Side-chain swaps in a minibinder against a Pseudovibrio transglutaminase-like protein

Target sequence: MSTSHIHSNQNPSVALNHFGLETDFSFLGAECQPGEILDYLNPAVQNYVKHTLGREDHSDRSVAVTLYYKIRDGIFYEVFGTDISKDGLKASGIINAGRGFCLHKAILYAACCRAASVPCRVVASKVQNHITTPSLEKLVGGKVFLHWYNEVKVDGQWLKTAPVFNSLLCKLYKIEPLEFDGFSDAVHQPHTKGRSMEYLGEPTRFSNPKHSELVCLVQSQHPLMVTGKGSVPKEREFRAA

Starting binder: MSLINVLRYILQFLDQGDTEIGEAAAKEAIKFPELTPESKEKLRQVYEAFKDPGADPYALAKKLLKEELAKQ

A model of the two together, with the target as the first chain:
């Protein structure tokens, strides 16, 4: 009631170019706002969402599911050599690169859902039994991985979803692709030894993720991933002899 | 799944020393209905390079990736 009086006559301004102009979006809920990393006012994100959804009317469920598969299968999954600089973790930068790991995919999914007015969070949890290789285990310092995924709001309910591993990768590791229908949580990827990914401890939720916060959390869990060069080291540095 | 993404996966597996998985990626991706016949033929050539001791599947996949990226 009282908040409607505060914002009744405001017209938010929109950035006109590739540099985002901070504008007053206080009338949006926290999980619909644009930001530094979730830069969905950028034309690259706007065009990505427009081309994905087309001109059809979409329910929030249809938006969440369509974007899930577009990002799961359309953005190349890769950890080594990926860009974790500020520009590389912006949703617009992820579209331009066409590649990233779970952090990049979670950022892009949240930005795209918000661009279509669907509330979405970026979430981090520690997981065991993640899909891995010896080189990745060396990079991350063990078998516990900081996994990034989303919570998306559909019909008043928050659903967990992880648009991370594309169908080709799943086939090569002989696991089922993670499906999302917009009705139930979709975060438990089967592991190659018949064990599911096991989520450990309390999740960290980001309504408005900042680059420094994201990199700080990655560095605290996986110090070898953050070298100060703005990218994850190349795999060649971690190849077993 | 695009030809570019499949080629990137093949190169990634080969960089990891997982030659058998890289070969399997070429073999399985040929079956994807969304790939064009031209793309499937390029992947078949990569797959055949794994089976030819005188061939270099890594060099071929890298060459094809460079050519596909140049079309964008």
């Amino acid at each position: 009631m009282s908040t409607s009086h505060i914002h009744s006559n405001q017209n938010p301004s929109v950035a006109l170019n590739h540099f985002g102009l901070e504008t007053d979006f206080s009338f949006l809920g926290a999980e619909c706002q644009p930001g530094e990393i979730l830069d969905y006012l950028n034309p690259a994100v706007q065009n990505y969402v427009k081309h994905t959804l087309g001109r059809e009317d979409h329910s929030d469920r249809s938006v969440a599911v369509t974007l899930y598969y577009k990002i799961r299968d359309g953005i190349f999954y890769e950890v080594f050599g990926t860009d974790i600089s500020k520009d590389g973790l912006k949703a617009s930068g992820i579209i331009n690169a066409g590649r990233g790991f779970c952090l990049h995919k979670a950022i892009l999914y949240a930005a795209c859902c918000r661009a279509a007015s669907v509330p979405c969070r970026v979430v981090a949890s520690k997981v065991q039994n993640h899909i891995t290789t010896p080189s990745l285990e060396k990079l991350v310092g063990g078998k516990v991985f900081l996994h990034w995924y989303n919570e998306v709001k559909v019909d008043g309910q928050w659903l967990k979803t992880a648009p991370v591993f594309n169908s080709l990768l799943c086939k090569l590791y002989k696991i089922e692709p993670l499906e999302f229908d917009g009705f139930s949580d979709a975060v438990h990827q089967p592991h190659t030894k018949g064990r599911s990914m096991e989520y450990l401890g309390e999740p960290t939720r980001f309504s408005n993720p900042k680059h420094s916060e994201l990199v700080c959390l990655v560095q605290s869990q996986h110090p070898l991933m953050v070298t100060g060069k703005g990218s994850v080291p190349k795999e060649r540095e971690f190849r077993a002899a | 799944m695009s030809l570019i993404n499949v080629l990137r996966y093949i190169l990634q597996f080969l960089d990891q020393g997982d030659t058998e998985i890289g070969e399997a990626a070429a073999k399985e991706a040929i079956k994807f209905p969304e790939l064009t016949p031209e793309s499937k033929e390029k992947l078949r050539q990569v797959y055949e390079a794994f089976k030819d001791p005188g061939a270099d599947p890594y060099a071929l996949a890298k060459k094809l990736l460079k050519e596909e990226l140049a079309k964008q």

The target is a transglutaminase-like domain-containing protein from Pseudovibrio, possibly just one domain of it. The site includes loop residues Ile75 to Glu78, Gly98, Arg99 and Asn166, helical residues between Leu168 and Tyr173, and the helical Glu235, Arg236 and Arg239.

All structures and effects on binding described here come from a prediction model, not from laboratory measurement. Each step applies one or more swaps to the template, the best design so far. The first template is the 72-residue starting binder, which the model cannot place on the target with confidence.

Step 1 is P37E, in the binder's third helix. Given this swap, the model expects essentially unaltered binding. Neither the proline nor the glutamate version docks convincingly, so there are no contacts to compare. The template stays.

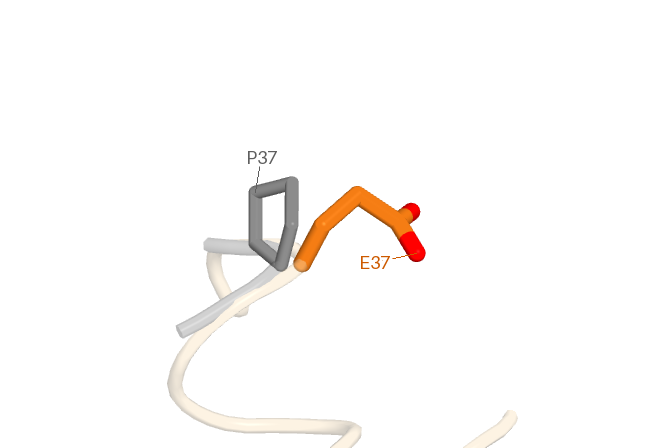
P37E, with no target residue near enough to draw; close-ups show the old side chain in gray, the new in orange and target residues in blue. Here and below, any dashes link polar atoms that lie close in one sampled model; the discussion ignores those that don't recur across predictions.

Step 2 is I21R, in the second helix. With it in place, predicted binding rises. The binder now has a definite pose, in which Arg21 lies against the target's Tyr173 and hydrogen-bonds to the backbone of Leu172. Arginine's long stem and polar tip can do both jobs, whereas isoleucine's side chain cannot donate a hydrogen bond. This design becomes the template.

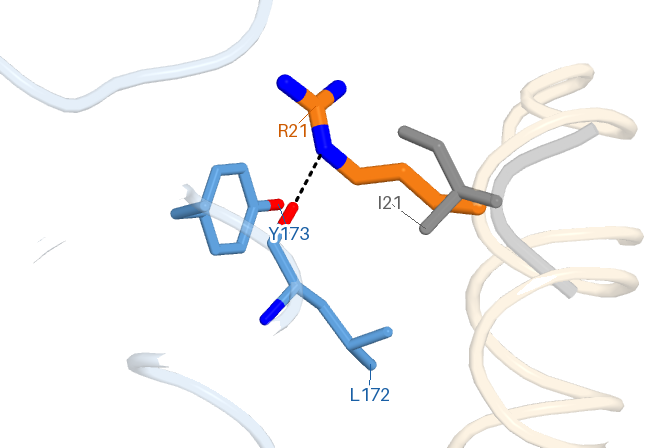
I21R beside the target's Leu172 and Tyr173.

Step 3 is E28A, further along the second helix. Were the binder to take it on, the predicted result would be a large loss of binding. Glu28 rests against the target's Lys171 and forms a salt bridge with it. Alanine has neither the charge nor the reach, and the pose becomes uncertain, suggesting that this pairing anchors the helix. Glu28 is kept.

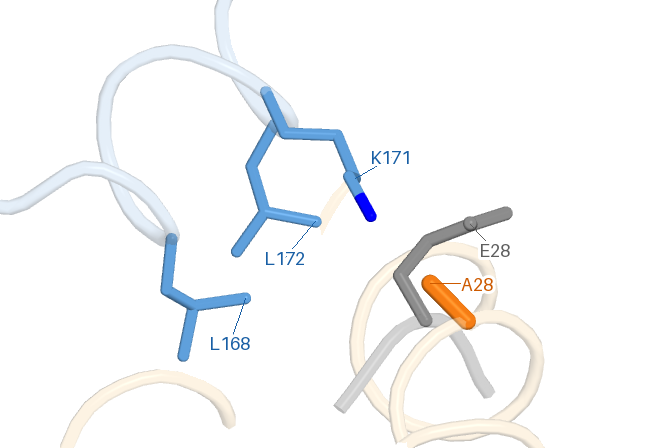
E28A near the target's Leu168, Lys171 and Leu172.

Step 4 is R21L/A25H/A59R, spanning the second and fourth helices. Given these swaps, the model expects much weaker binding. No reliable pose remains. Leucine cannot make Arg21's hydrogen bond, and histidine may be too bulky where Ala25 meets the target's Leu172, while Ala59 has no lasting target contact. The blame cannot be divided, and all three are dropped.

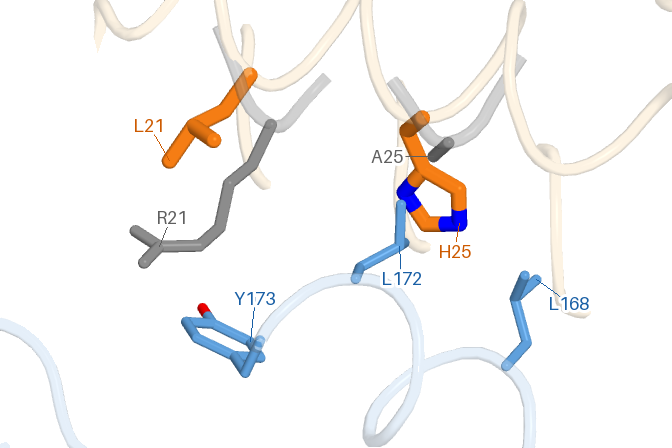
A25H and R21L by the target's Leu168, Leu172 and Tyr173.

Step 5 is Y9I, in the first helix. With it in place, predicted binding falls. Tyr9 touches the target's Phe76, Asn166 and Leu169 and hydrogen-bonds to Asn166 and the Tyr77 backbone. Ile9 reaches only Phe76, and the binder's Gln12 also loses its hydrogen bond to the target's Glu78. The short, branched side chain probably leaves too much of this surface uncovered. The template stays.

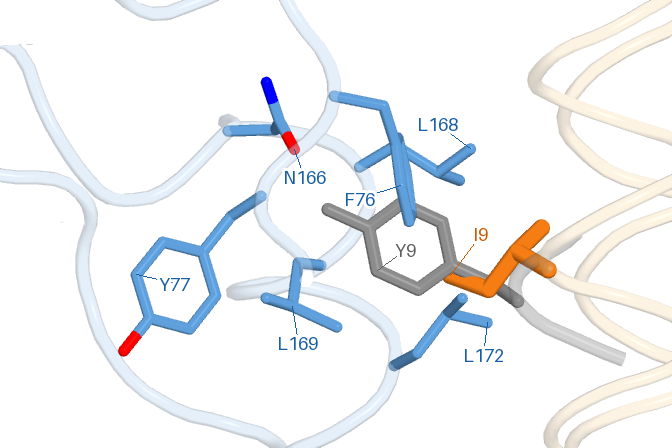
Y9I among target residues including Phe76, Tyr77, Asn166 and Leu169.

Step 6 is Y9M/Q12M/I30L, in the first and second helices. Were the binder to take these on, the model would expect a large improvement in binding. Met9 gives up tyrosine's hydrogen bonds but spreads across the target's Phe76, Leu168, Leu169 and Leu172. Met12 trades the bond to Glu78 for contact with Phe76, and position 30 stays off the interface.

Elsewhere in the binder, Arg8 gains hydrogen bonds to the backbone of the target's Ala97 and Gly98, and Phe13 meets Leu169, while Ala25 eases away from Leu172. Flexible, nonpolar methionines plausibly suit this greasy patch, though no swap is isolated. All three enter the template.

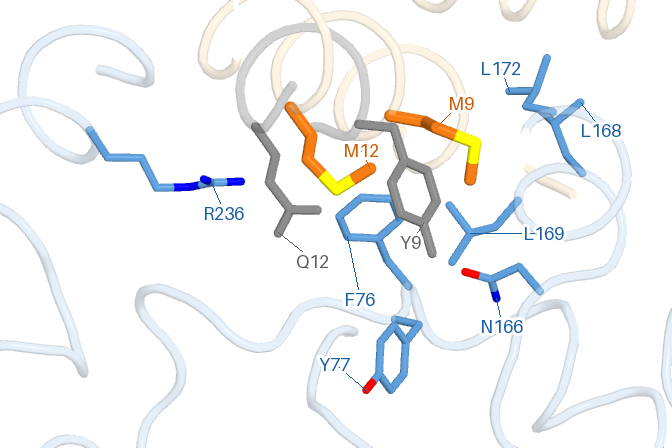
Y9M and Q12M with target residues including Phe76, Leu168, Leu169 and Leu172.

Step 7 is D15E, in the first helix. Given this swap, the model expects about the same binding. Asp15 only grazes the target's Arg236, and the longer Glu15 brushes Lys234 and Arg236. The charge is unchanged and no firm contact appears, so Asp15 stays.

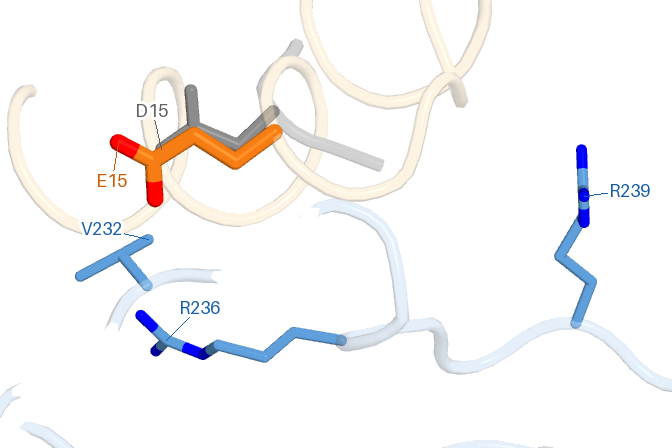
D15E near the target's Val232, Arg236 and Arg239.

Step 8 is L69E, in the fourth helix. With it in place, predicted binding falls. Neither residue makes steady contact with the target, so the interface offers no explanation. An effect on the binder's own helix packing is possible but unproven. Leu69 is kept.

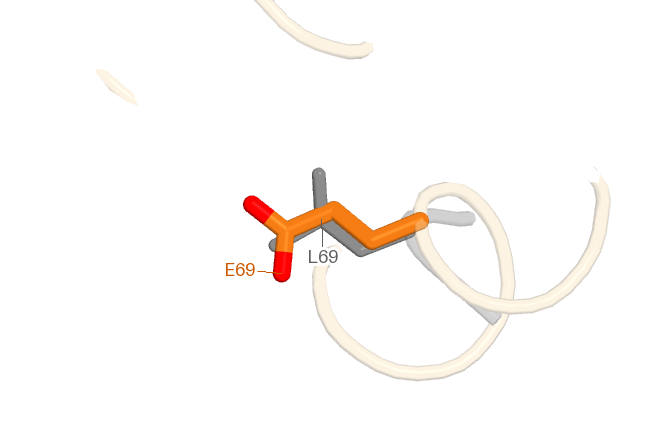
L69E, with no target residue close enough to be shown.

Step 9 is A25V/Y58H, in the second and fourth helices. Were the binder to take these on, a large loss of binding would be expected. The model can no longer settle on a pose. Ala25 lightly touches the target's Leu168 and Leu172, and branched valine may fit poorly there or strain the helix. Tyr58 has no steady target contact in this template. Either swap could be responsible, and neither is kept.

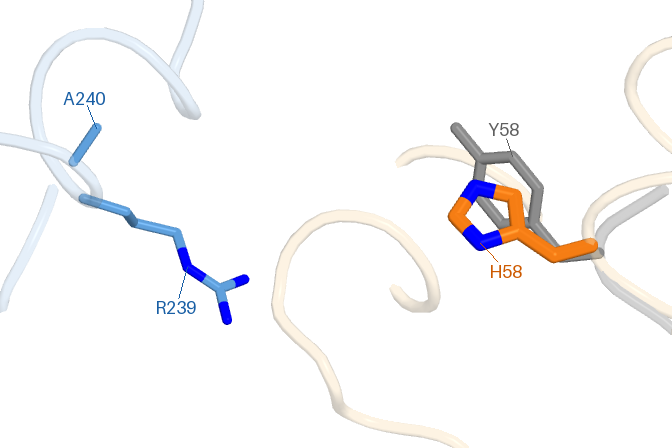
Y58H near the target's Arg239 and Ala240.

Step 10 is Q16E/F32T, in the first helix and the loop after the second. Given this pair, the model expects improved binding. Gln16 only skims the target's Tyr173, whereas Glu16 lies against Glu235 and hydrogen-bonds through its backbone to Arg239. Thr32 gives up the contact Phe32 makes with the target's Leu168.

The binder's Asp15 also gains a backbone hydrogen bond to Arg239, and its Tyr58 bonds to Arg236. Since Glu16 and Glu235 carry like charges, the benefit may lie in a closer seating against these arginines more than in the glutamate itself. Both swaps join the template.

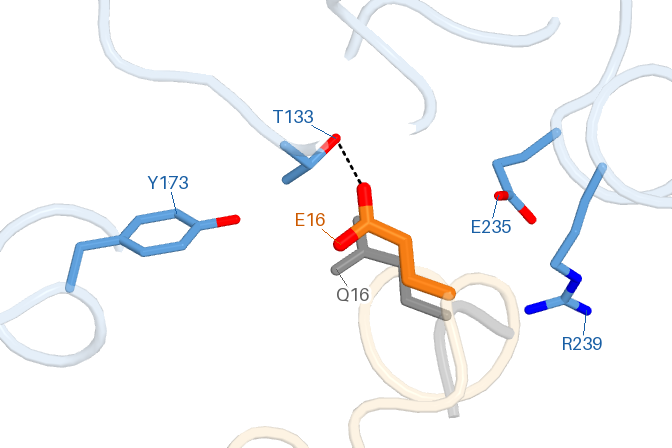
Q16E with the target's Thr133, Tyr173, Glu235 and Arg239.

Step 11 is R8M/F13K, both in the first helix. With these in place, predicted binding falls sharply. No trustworthy pose is left. Arg8 lies against the target's Phe76 and Arg99 and, despite the nearby positive charge, bonds to the Ala97 and Gly98 backbone, which methionine cannot do. Lys13 puts a charge where Phe13 covers the target's Leu172 and Tyr173. Either change could be costly, and the template stays.

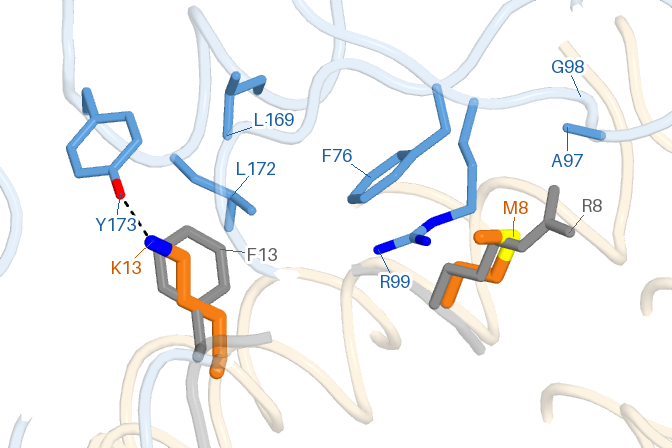
R8M and F13K with target residues including Ala97, Gly98, Leu172 and Tyr173.

Step 12 is F13Y alone. Were the binder to take it on, the modelled result would be a large loss of binding. Tyr13 still touches the target's Leu172 but no longer Tyr173. The binder's Arg21 loses its hold on Leu172, Asp15 comes off Arg236, and Glu16 sits close to the like charge of Glu235. A single added hydroxyl seems enough to disturb this snug nonpolar fit. Phe13 is kept.

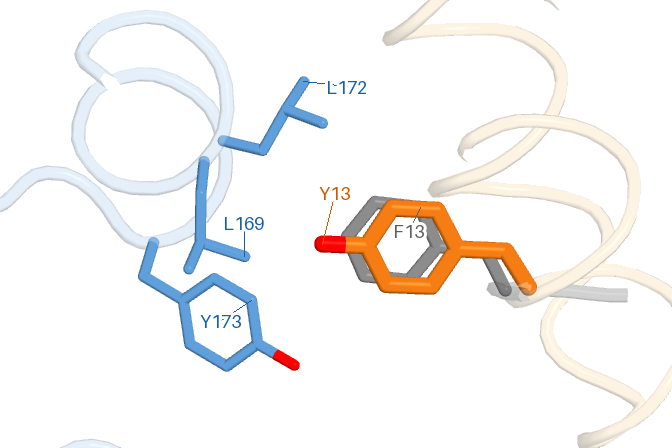
F13Y against the target's Leu169, Leu172 and Tyr173.

Step 13 is M9Y/Y58F, in the first and fourth helices. Given these swaps, the model expects greatly diminished binding. Tyr9 regains its hydrogen bonds to the target's Asn166 and Tyr77 but misses Leu168 and Leu172. Phe58, lacking a hydroxyl, loses Arg236 altogether. The binder's Asp15 shifts from Arg236 into a salt bridge with Arg239, close to the negative Glu235. The new polar contacts apparently do not repay the losses, though the swaps cannot be separated. Both are dropped.

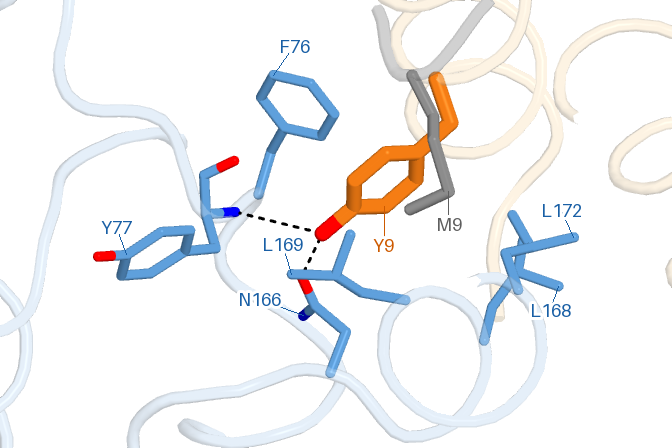
M9Y among the target's Phe76, Tyr77, Asn166, Leu168, Leu169 and Leu172.

Step 14 is E16L/R21L/A25L, across the first two helices. With these in place, predicted binding drops steeply. Leu16 still meets the target's Glu235 but loses the Arg239 bond, Leu21 only grazes Leu172, and Leu25 presses on Leu168 and Leu172. The pose shifts, breaking hydrogen bonds from the binder's Asn5 to Gly74 and from Arg8 to Ala97. Added nonpolar bulk seems a poor trade for these anchors, and the template stays.

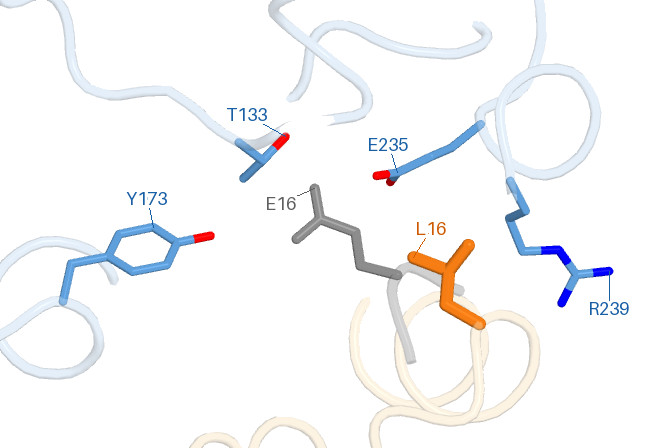
E16L with the target's Thr133, Tyr173, Glu235 and Arg239.

Step 15 is L14M/E16K/A24G, also in the first two helices. Were the binder to take these on, the model would expect no real change in binding. Lys16 keeps the backbone bond to the target's Arg239 and adds a salt bridge with Glu235. Position 14 stays off the interface, and position 24 just brushes the target's Leu172 either way. Charge at position 16 may matter little, unless the other swaps mask a gain. None is carried forward.

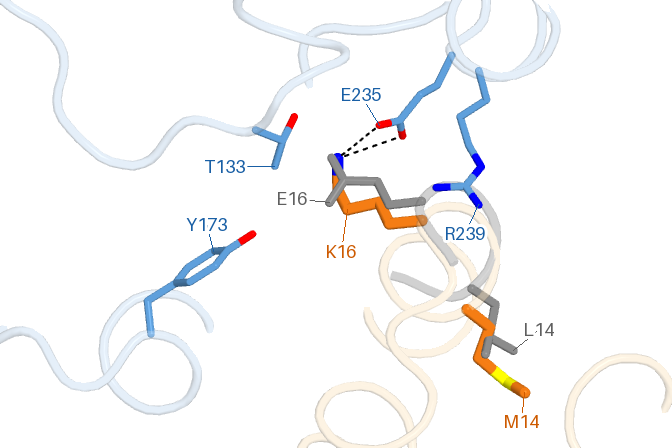
E16K and L14M, shown with the target's Thr133, Tyr173, Glu235 and Arg239.

Step 16 is R8V/R21M/E28Q, again in the first two helices. Given these swaps, the model expects far weaker binding. Docking becomes uncertain. Val8 and Met21 cannot make the arginines' hydrogen bonds to the target backbone, and neutral Gln28 cannot form a salt bridge with the target's Lys171. Their separate costs are unknown, and the template stays.

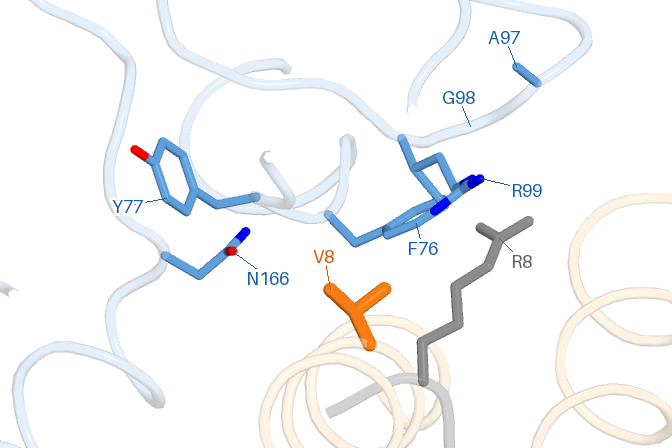
R8V near target residues including Phe76, Ala97, Gly98 and Arg99.

Step 17 is R21G, in the second helix. With it in place, predicted binding falls. Glycine loses arginine's contacts with the target's Leu172 and Tyr173, and the binder's Asp15 slips off Arg236. The binder still docks, perhaps because this template has enough other contacts to hold it. Arg21 is kept.

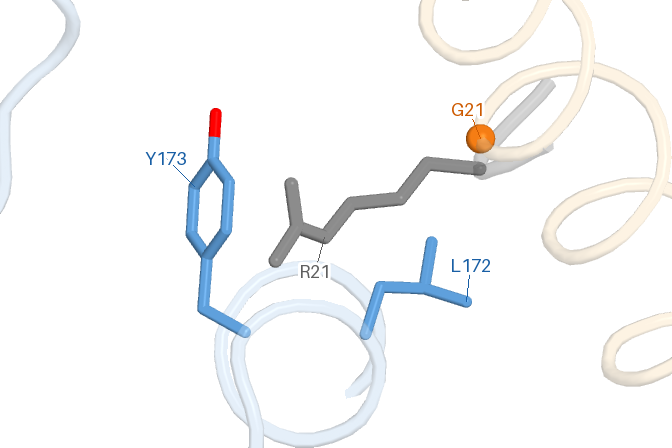
R21G beside the target's Leu172 and Tyr173.

The best design overall is the template from step 10, carrying Y9M/Q12M/Q16E/I21R/I30L/F32T. It has a confidently modelled interface and is predicted to bind far better than the starting binder.

Final binder: MSLINVLRMILMFLDEGDTERGEAAAKEALKTPELTPESKEKLRQVYEAFKDPGADPYALAKKLLKEELAKQ

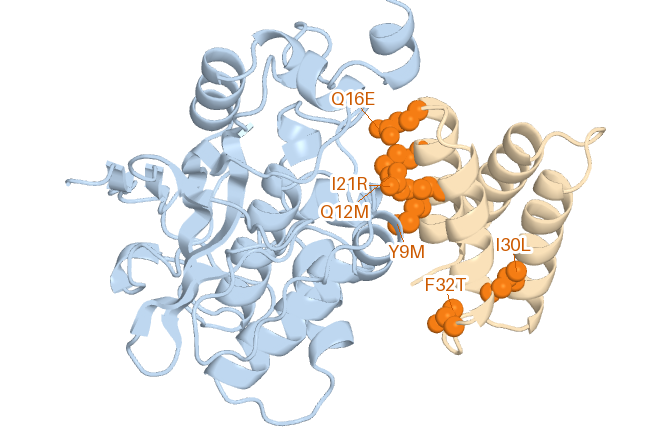
The final complex, with the target in pale blue, the binder in pale orange and side chains that differ from the start as orange spheres.

The predictions favor a binder that covers the target's Phe76, Leu168, Leu169, Leu172 and Tyr173 with well-fitted nonpolar side chains: flexible methionines at positions 9 and 12, and phenylalanine at 13. Around that core they favor long polar anchors, with Arg21 bonding to the Leu172 backbone and Glu28 pairing with Lys171, each supported by single swaps. Arg8 on the Ala97 and Gly98 backbone and Tyr58 on Arg236 also look useful, though neither is tested alone. The binder's Asp15 pairs with Arg236, and the backbone at 15 and 16 holds Arg239, with either glutamate or lysine tolerated at 16.

The predictions disfavor a hydroxyl at position 13, isoleucine at 9, glutamate at 69 and removal of the charged anchors. Every design with a larger residue at 25 also fares badly in the model, always alongside other swaps, so alanine is the cautious choice there.